Designing a minibinder against linear gramicidin synthase subunit D

The starting design is a 79-residue minibinder that rests its second helix against a largely helical patch of linear gramicidin synthase subunit D from Streptomyces. All structures and binding outcomes here come from computational prediction, and none is measured.

Target sequence, possibly a single domain of the protein: MESEMLALVARIWRDVLAVETIEPTDDFFELGGHSLLGSQVLARLGKETGARLSLRLFAECPTLESFAHAVDAEVRAGRR

Starting binder: MDFNVDKSKPKEEQIFFVLNRMAAIAPGFLPGLGEMVEEAEKIEDKKEKREAIEEIYYFILLAPGDFKRGLDVLKKLLQ

A model of the two together, with the target as the first chain:
Amino acid sequence: MESEMLALVARIWRDVLAVETIEPTDDFFELGGHSLLGSQVLARLGKETGARLSLRLFAECPTLESFAHAVDAEVRAGRR
Amino acid sequence: MDFNVDKSKPKEEQIFFVLNRMAAIAPGFLPGLGEMVEEAEKIEDKKEKREAIEEIYYFILLAPGDFKRGLDVLKKLLQ
């Protein structure tokens, strides 16, 4: 996973969740996330990366680091 | 609200029965759900329609509020 992807995802999570700091092990839902906020995250990431992203990623990968890894995998899969 | 589906109906009809009833109880708590359901029902490609339905499932699953009864029925229909 690229460090730039983790930084991008972390910035978007901080903005959407309105938190000042975030750690790789922090859980989106424990920080106050839910599907409406998750949709905003996915929309921004879709615009930035071109990947087609689903809320399923949050259900399966709720921590910052696991979510960022899943996004990176989707971006790599979509580059063909 | 009652999520008892008519099991004699095609599975897709049962799915949209549940989705439409969930959208009816959610307008103040989950804006946009009704539109998502309408758009999913219009999709002709079966794979794209199934993906749209699954996205709605996660949208509700991760929403504030308690939709467990409807989600349990929907999950069984999607298996």
């Amino acid at each position: 996973m690229e460090s730039e992807m983790l930084a991008l995802v972390a910035r978007i999570w901080r903005d959407v969740l309105a938190v000042e700091t975030i750690e790789p092990t922090d859980d989106f839902f424990e920080l106050g996330g839910h599907s409406l906020l998750g949709s905003q995250v996915l929309a921004r990431l879709g615009k930035e990366t071109g990947a087609r992203l689903s809320l399923r990623l949050f259900a399966e990968c709720p921590t910052l680091e696991s979510f960022a890894h899943a996004v990176d995998a989707e971006v790599r899969a979509g580059r063909r | 609200m009652d999520f008892n589906v008519d099991k004699s109906k095609p599975k897709e009809e049962q799915i949209f029965f549940v989705l439409n009833r969930m959208a009816a109880i959610a307008p103040g708590f989950l804006p946009g759900l009704g539109e998502m359901v309408e758009e999913a029902e219009k999709i002709e490609d079966k794979k794209e329609k199934r993906e749209a339905i699954e996205e709605i499932y996660y949208f509700i699953l991760l929403a504030p509020g308690d939709f467990k009864r409807g989600l349990d029925v929907l999950k069984k229909l999607l298996q």

Binder E55 lies against target S54 and hydrogen-bonds to it and to the backbone of target L55. Binder Y58 covers target L55, R56 and A59. Binder F59 meets target S35, L36 and L55, while binder L62 meets target F29, S35, L55 and A59, and both use their backbones to hydrogen-bond with S35. Binder P64 leans on target H34. Each round mutates the baseline, meaning the best design so far.

1. What happens when the binder takes E to S at position 38 in helix 1, with A to Y at position 63 and P to I at position 64 in helix 2? Prediction: The combination is expected to impair binding and is dropped. In the baseline, binder E38 has no lasting contact, A63 grazes target S35, and P64 rests on target H34. The variant cannot be placed reliably on the target, and no single mutation can be blamed.

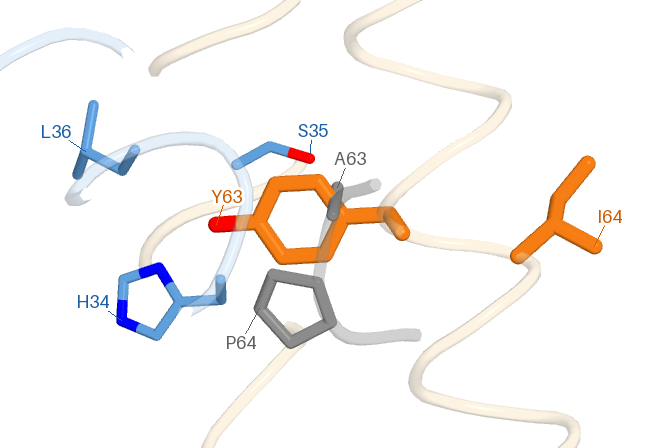
Binder A to Y at position 63 and P to I at position 64 near target H34, S35 and L36, with old side chains gray, new ones orange and target residues blue. The close-ups each come from a single predicted structure, whose polar contacts are dashed; the text follows the consensus of the predictions, so the two can differ.

2. What does E to S at binder position 55, in helix 2, do? Prediction: It is predicted to impair binding, so glutamate stays. No dependable bound arrangement emerges, but serine is probably too short to reproduce glutamate's hydrogen bonds to target S54 and the target L55 backbone.

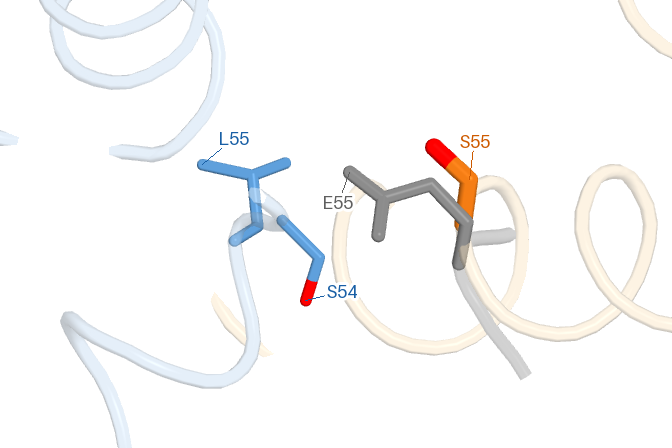
Binder E to S at position 55, beside target S54 and L55.

3. How does Y to H at binder position 58, in helix 2, fare? Prediction: Modelled binding is severely impaired, and the baseline stands. Tyrosine spreads over target L55, R56 and A59. The smaller, more polar histidine may cover that surface poorly, although the variant's placement is uncertain.

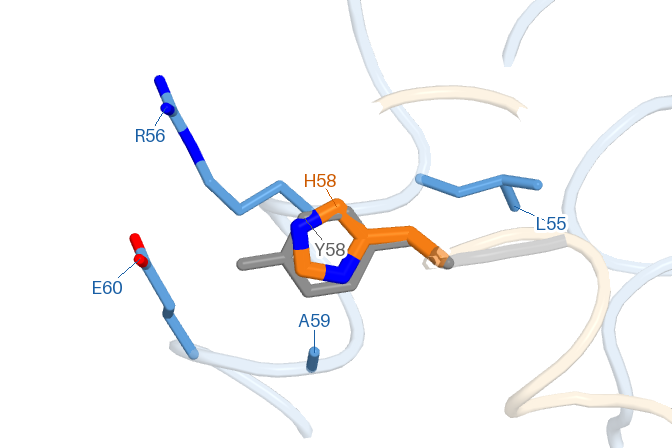
Binder Y to H at position 58, overlaid on the earlier complex, with target L55, R56, A59 and E60.

4. What about Y to N at position 58 with F to Y at position 59 of the binder? Prediction: The pair is predicted to impair binding greatly and is discarded. Both original rings touch target L55. Asparagine removes one ring and tyrosine adds a hydroxyl to the other, so either could disturb this nonpolar contact. There is no trustworthy complex to show the new contacts.

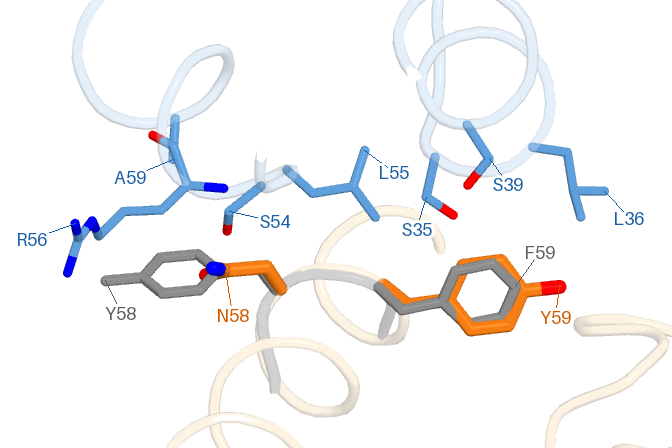
Binder Y to N at position 58 and F to Y at position 59, overlaid on the earlier complex, near target S35, L36, L55, R56 and A59.

5. Suppose the binder takes P to A at position 31, in helix 1, and F to L at position 59: what follows? Prediction: Computed binding is sharply impaired, and neither is kept. Binder P31 only brushes target L36, whereas F59 sits against target S35, L36 and L55. Losing the broad ring is a plausible cause, but the mutations are not separated and the variant finds no convincing fit.

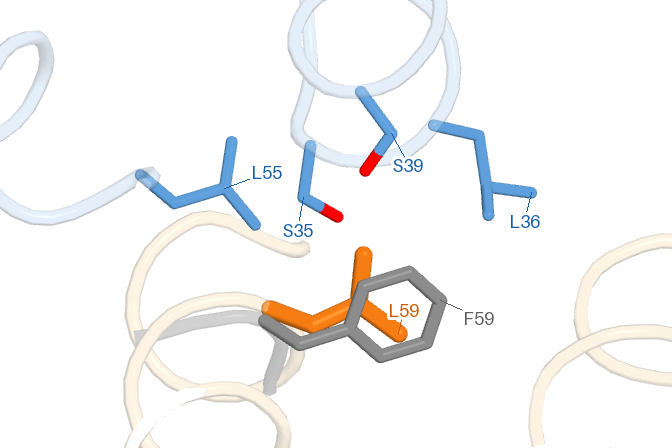
Binder F to L at position 59, with target S35, L36, S39 and L55.

6. What is the effect of A to E at binder position 63? Prediction: This mutation is expected to impair binding, leaving the starting design as the baseline. Alanine lightly touches target S35. A longer, charged side chain may be hard to accommodate there, though its contacts cannot be assigned with confidence.

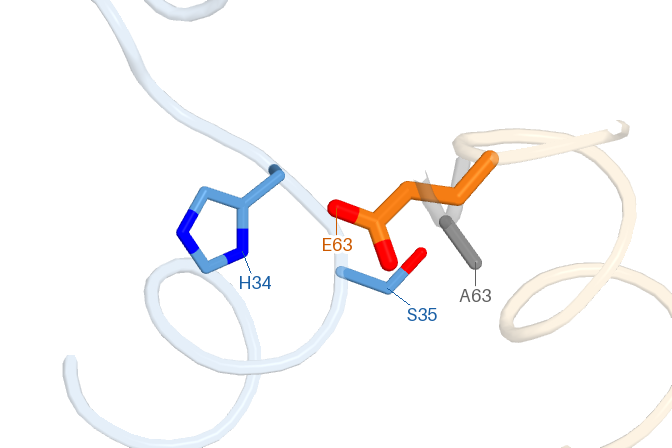
Binder A to E at position 63, near target H34 and S35.

7. How does the binder respond to F to L at position 16 and G to K at position 32, both in helix 1, plus P to I at position 64? Prediction: Together they are predicted to improve binding, and all enter the baseline. Binder K32 reaches target L36, which glycine did not, perhaps using the nonpolar stretch of its side chain. Position 16 has no stable contact either way, and I64 gives up proline's contact with target H34. The binder also shifts: its M1 gains backbone hydrogen bonds with target F29 and G33, its E55 settles against target L55, and its F59 and L62 lose their hydrogen bonds to target S35. The gain cannot be assigned to one mutation.

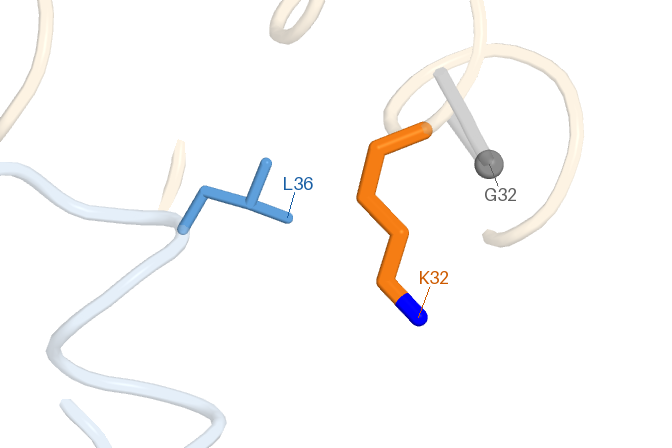
Binder G to K at position 32, beside target L36.

8. What comes of E to T at position 51 and Y to F at position 58, both in binder helix 2? Prediction: They strongly impair modelled binding and are set aside. Threonine cannot form the salt bridge that binder E51 makes with target R52, and phenylalanine removes the hydroxyl from the ring lying on target L55, R56 and A59. Either loss could matter, and the variant has no reliable placement.

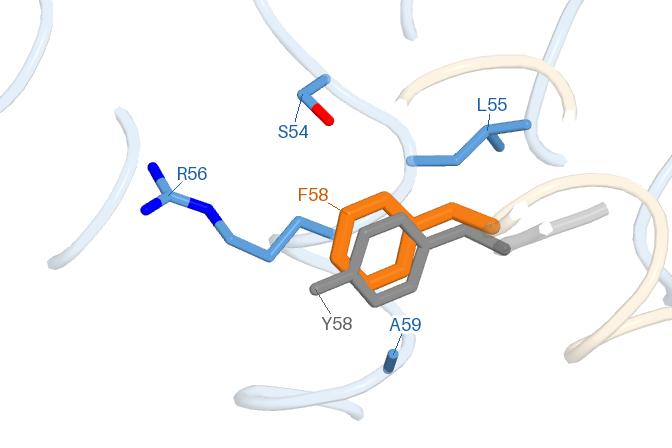
Binder Y to F at position 58, with target S54, L55, R56 and A59.

9. What if the binder takes P to E at position 27, in helix 1, and A to Y at position 63? Prediction: Binding is expected to improve, and both carry forward. Their own contacts do not explain it, since position 27 still has no lasting partner and Y63 skims target S35 as alanine did. Elsewhere, binder R21 gains a hydrogen bond to the target G32 backbone, binder I25 meets target H34, and binder D66 hydrogen-bonds to target S35. The contacts that binder M1 and K32 gained in round 7 disappear. The benefit may come indirectly, from how the helices settle.

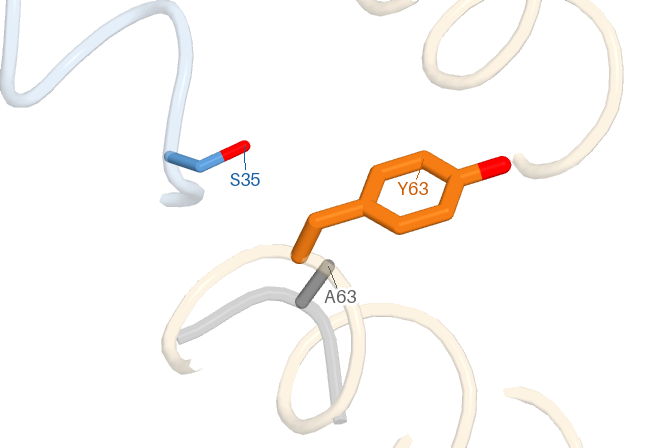
Binder A to Y at position 63, next to target S35.

10. How do D to E at position 2, in the binder's N-terminal loop, and F to V at position 67, in helix 2, work out? Prediction: The pair is predicted to improve binding and joins the baseline. Binder E2 forms a hydrogen bond with target E30, where D2 had no persistent contact. Because the bond links backbones, any help from the side chain is probably indirect. Position 67 has no stable target contact before or after, but may still contribute.

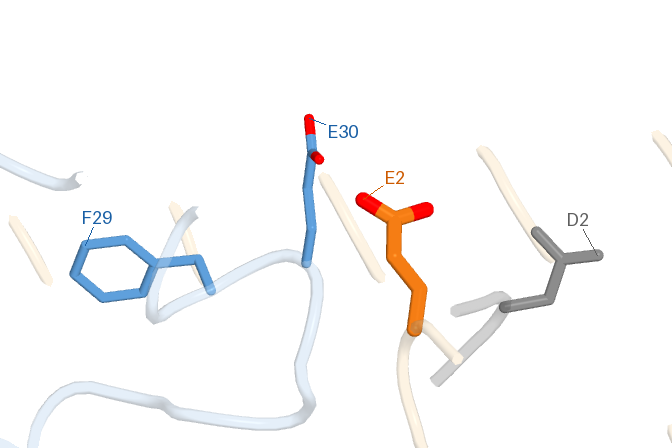
Binder D to E at position 2, near target F29 and E30.

11. What results from I to V at position 25, in helix 1, with F to Y at position 59 of the binder? Prediction: These mutations impair computed binding, so neither stays. Binder V25 still touches target H34, and Y59 still touches target S35, L36 and L55, but the backbone bond between binder E2 and target E30 is lost. The smaller valine or the added hydroxyl might fit less well despite having the same neighbours.

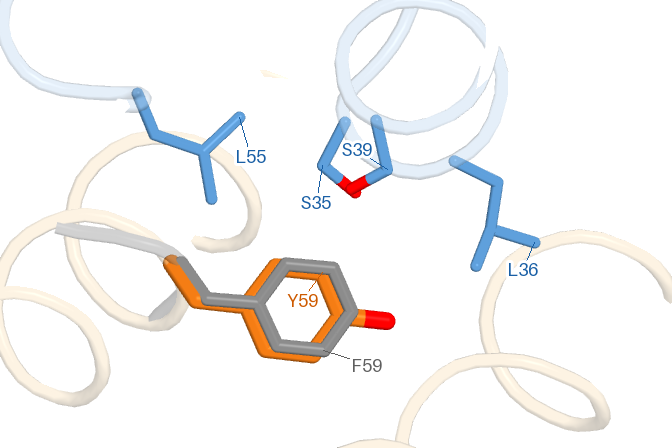
Binder F to Y at position 59, with target S35, L36, S39 and L55.

12. What does R to K at binder position 21, in helix 1, bring? Prediction: Lysine is predicted to improve binding and is retained. Arginine's hydrogen bond to the target G32 backbone gives way to a glancing contact with target H34, while the positive charge is preserved. The gain belongs to this mutation, although the contacts do not account for it.

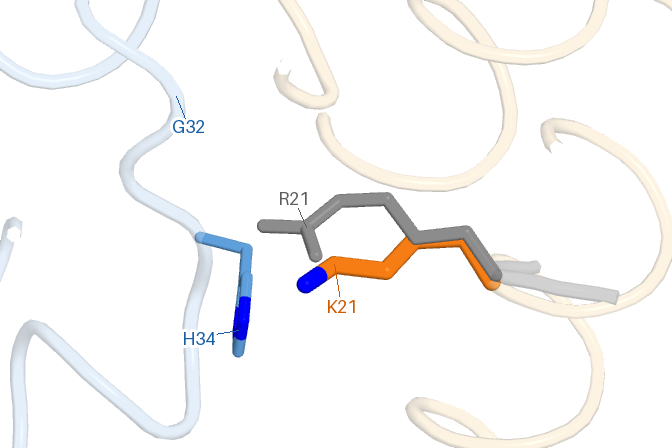
Binder R to K at position 21, near target G32 and H34.

13. What happens with E to P at position 2 and F to K at position 3, in the binder's loop? Prediction: Expected binding is essentially unchanged, and the baseline stays. Proline, which lacks a backbone NH, makes no lasting contact, and the backbone bonds from binder positions 1 and 2 to target E30 vanish. Binder K3 rests on target L31, whereas F3 only grazed target G32. The new contact may offset the losses, or those bonds may matter little.

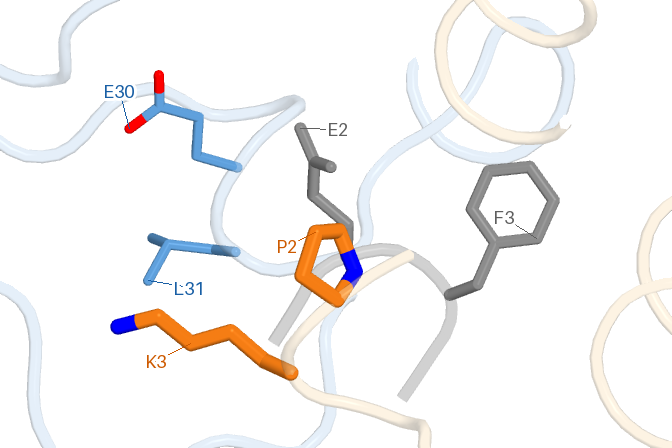
Binder E to P at position 2 and F to K at position 3 near target E30 and L31, with the old binder overlaid on the new complex.

14. How does E to L at binder position 55 turn out? Prediction: It is predicted to impair binding severely and is rejected. The leucine still lies against target S54 and L55 but cannot make glutamate's hydrogen bonds, and binder Y58 loses touch with target A59. Together with round 2, this suggests that the site needs both reach and hydrogen-bonding ability.

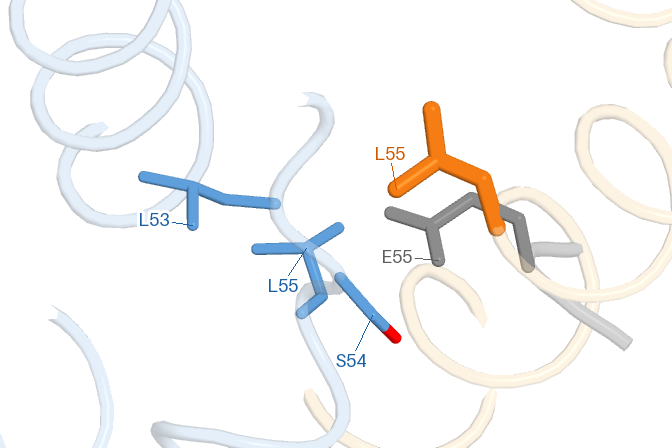
Binder E to L at position 55, with target L53, S54 and L55.

15. What does F to Y at binder position 59 do alone? Prediction: Modelled binding is impaired, so phenylalanine remains. The ring keeps its contacts with target S35 and L55 but loses target L36. This isolates a mutation from rounds 4 and 11, and suggests that a hydroxyl is poorly suited to the space beside these target leucines.

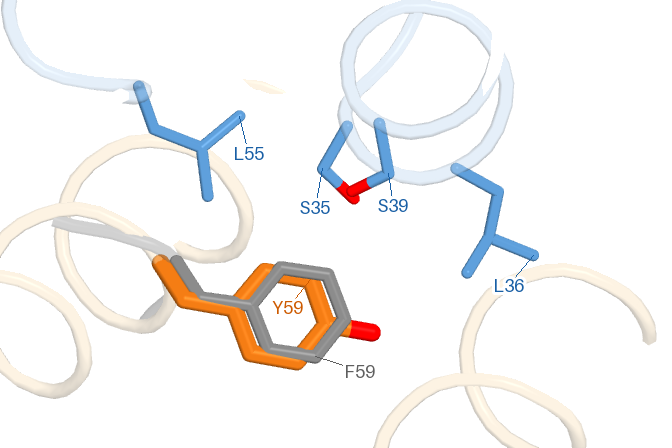
Binder F to Y at position 59, among target S35, L36, S39 and L55.

16. What follows from F to G at position 3 and Y to M at position 63 of the binder? Prediction: The two are expected to impair binding and are not adopted. Position 3 trades a faint contact with target G32 for one with target E30, and position 63 still brushes target S35. Binder M1 and E2 lose their backbone bonds to target E30, perhaps because glycine loosens the loop. Round 13 loses those bonds at no clear cost, however, so they may not be the explanation.

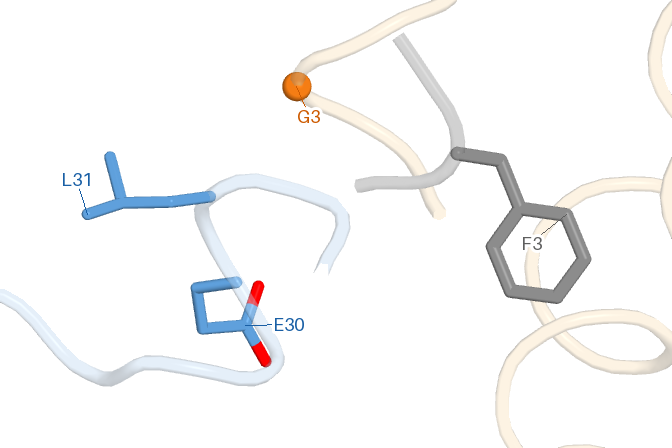
Binder F to G at position 3 near target E30 and L31, with the old binder overlaid on the new complex.

The best design is the one from round 12, which combines the mutations of rounds 7, 9, 10 and 12. It is predicted to bind far better than the start, and its interface is modelled with confidence.

Final binder: MEFNVDKSKPKEEQILFVLNKMAAIAEGFLPKLGEMVEEAEKIEDKKEKREAIEEIYYFILLYIGDVKRGLDVLKKLLQ

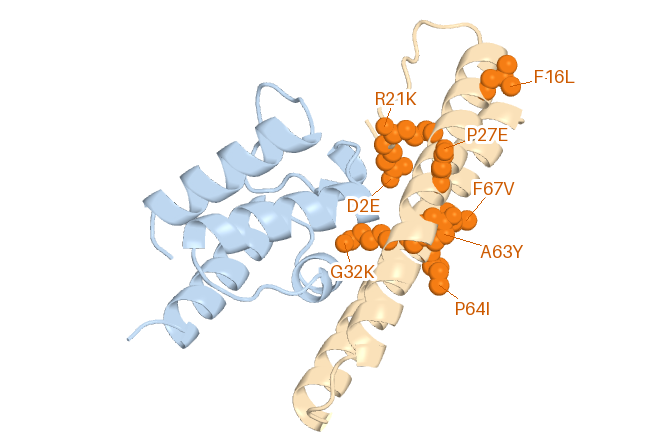
The whole final complex, with the target pale blue, the binder pale orange and side chains that differ from the start as orange spheres.

The predictions favor an interface carried by binder helix 2. Position 55 suits glutamate, which can reach and hydrogen-bond to target S54 and the target L55 backbone. Position 58 suits a large aromatic side chain, tyrosine, over target L55, R56 and A59, and position 59 suits nonpolar phenylalanine beside target L36 and L55. Other contacts look useful but are not tested individually: acidic binder E51 pairs with target R52, nonpolar binder L62 nestles among target S35, L55, F58 and A59, binder D66 hydrogen-bonds to target S35, and binder R69 lies on target F29.

Outside that helix, the predictions prefer lysine to arginine at binder position 21. Binder I25 rests on target H34, and the binder's N-terminal backbone bonds to target E30 appear replaceable. The changes to avoid, by these predictions, are a short or nonpolar side chain at binder position 55, a smaller polar one at 58, an added hydroxyl at 59 and, at least in the starting design, glutamate at 63.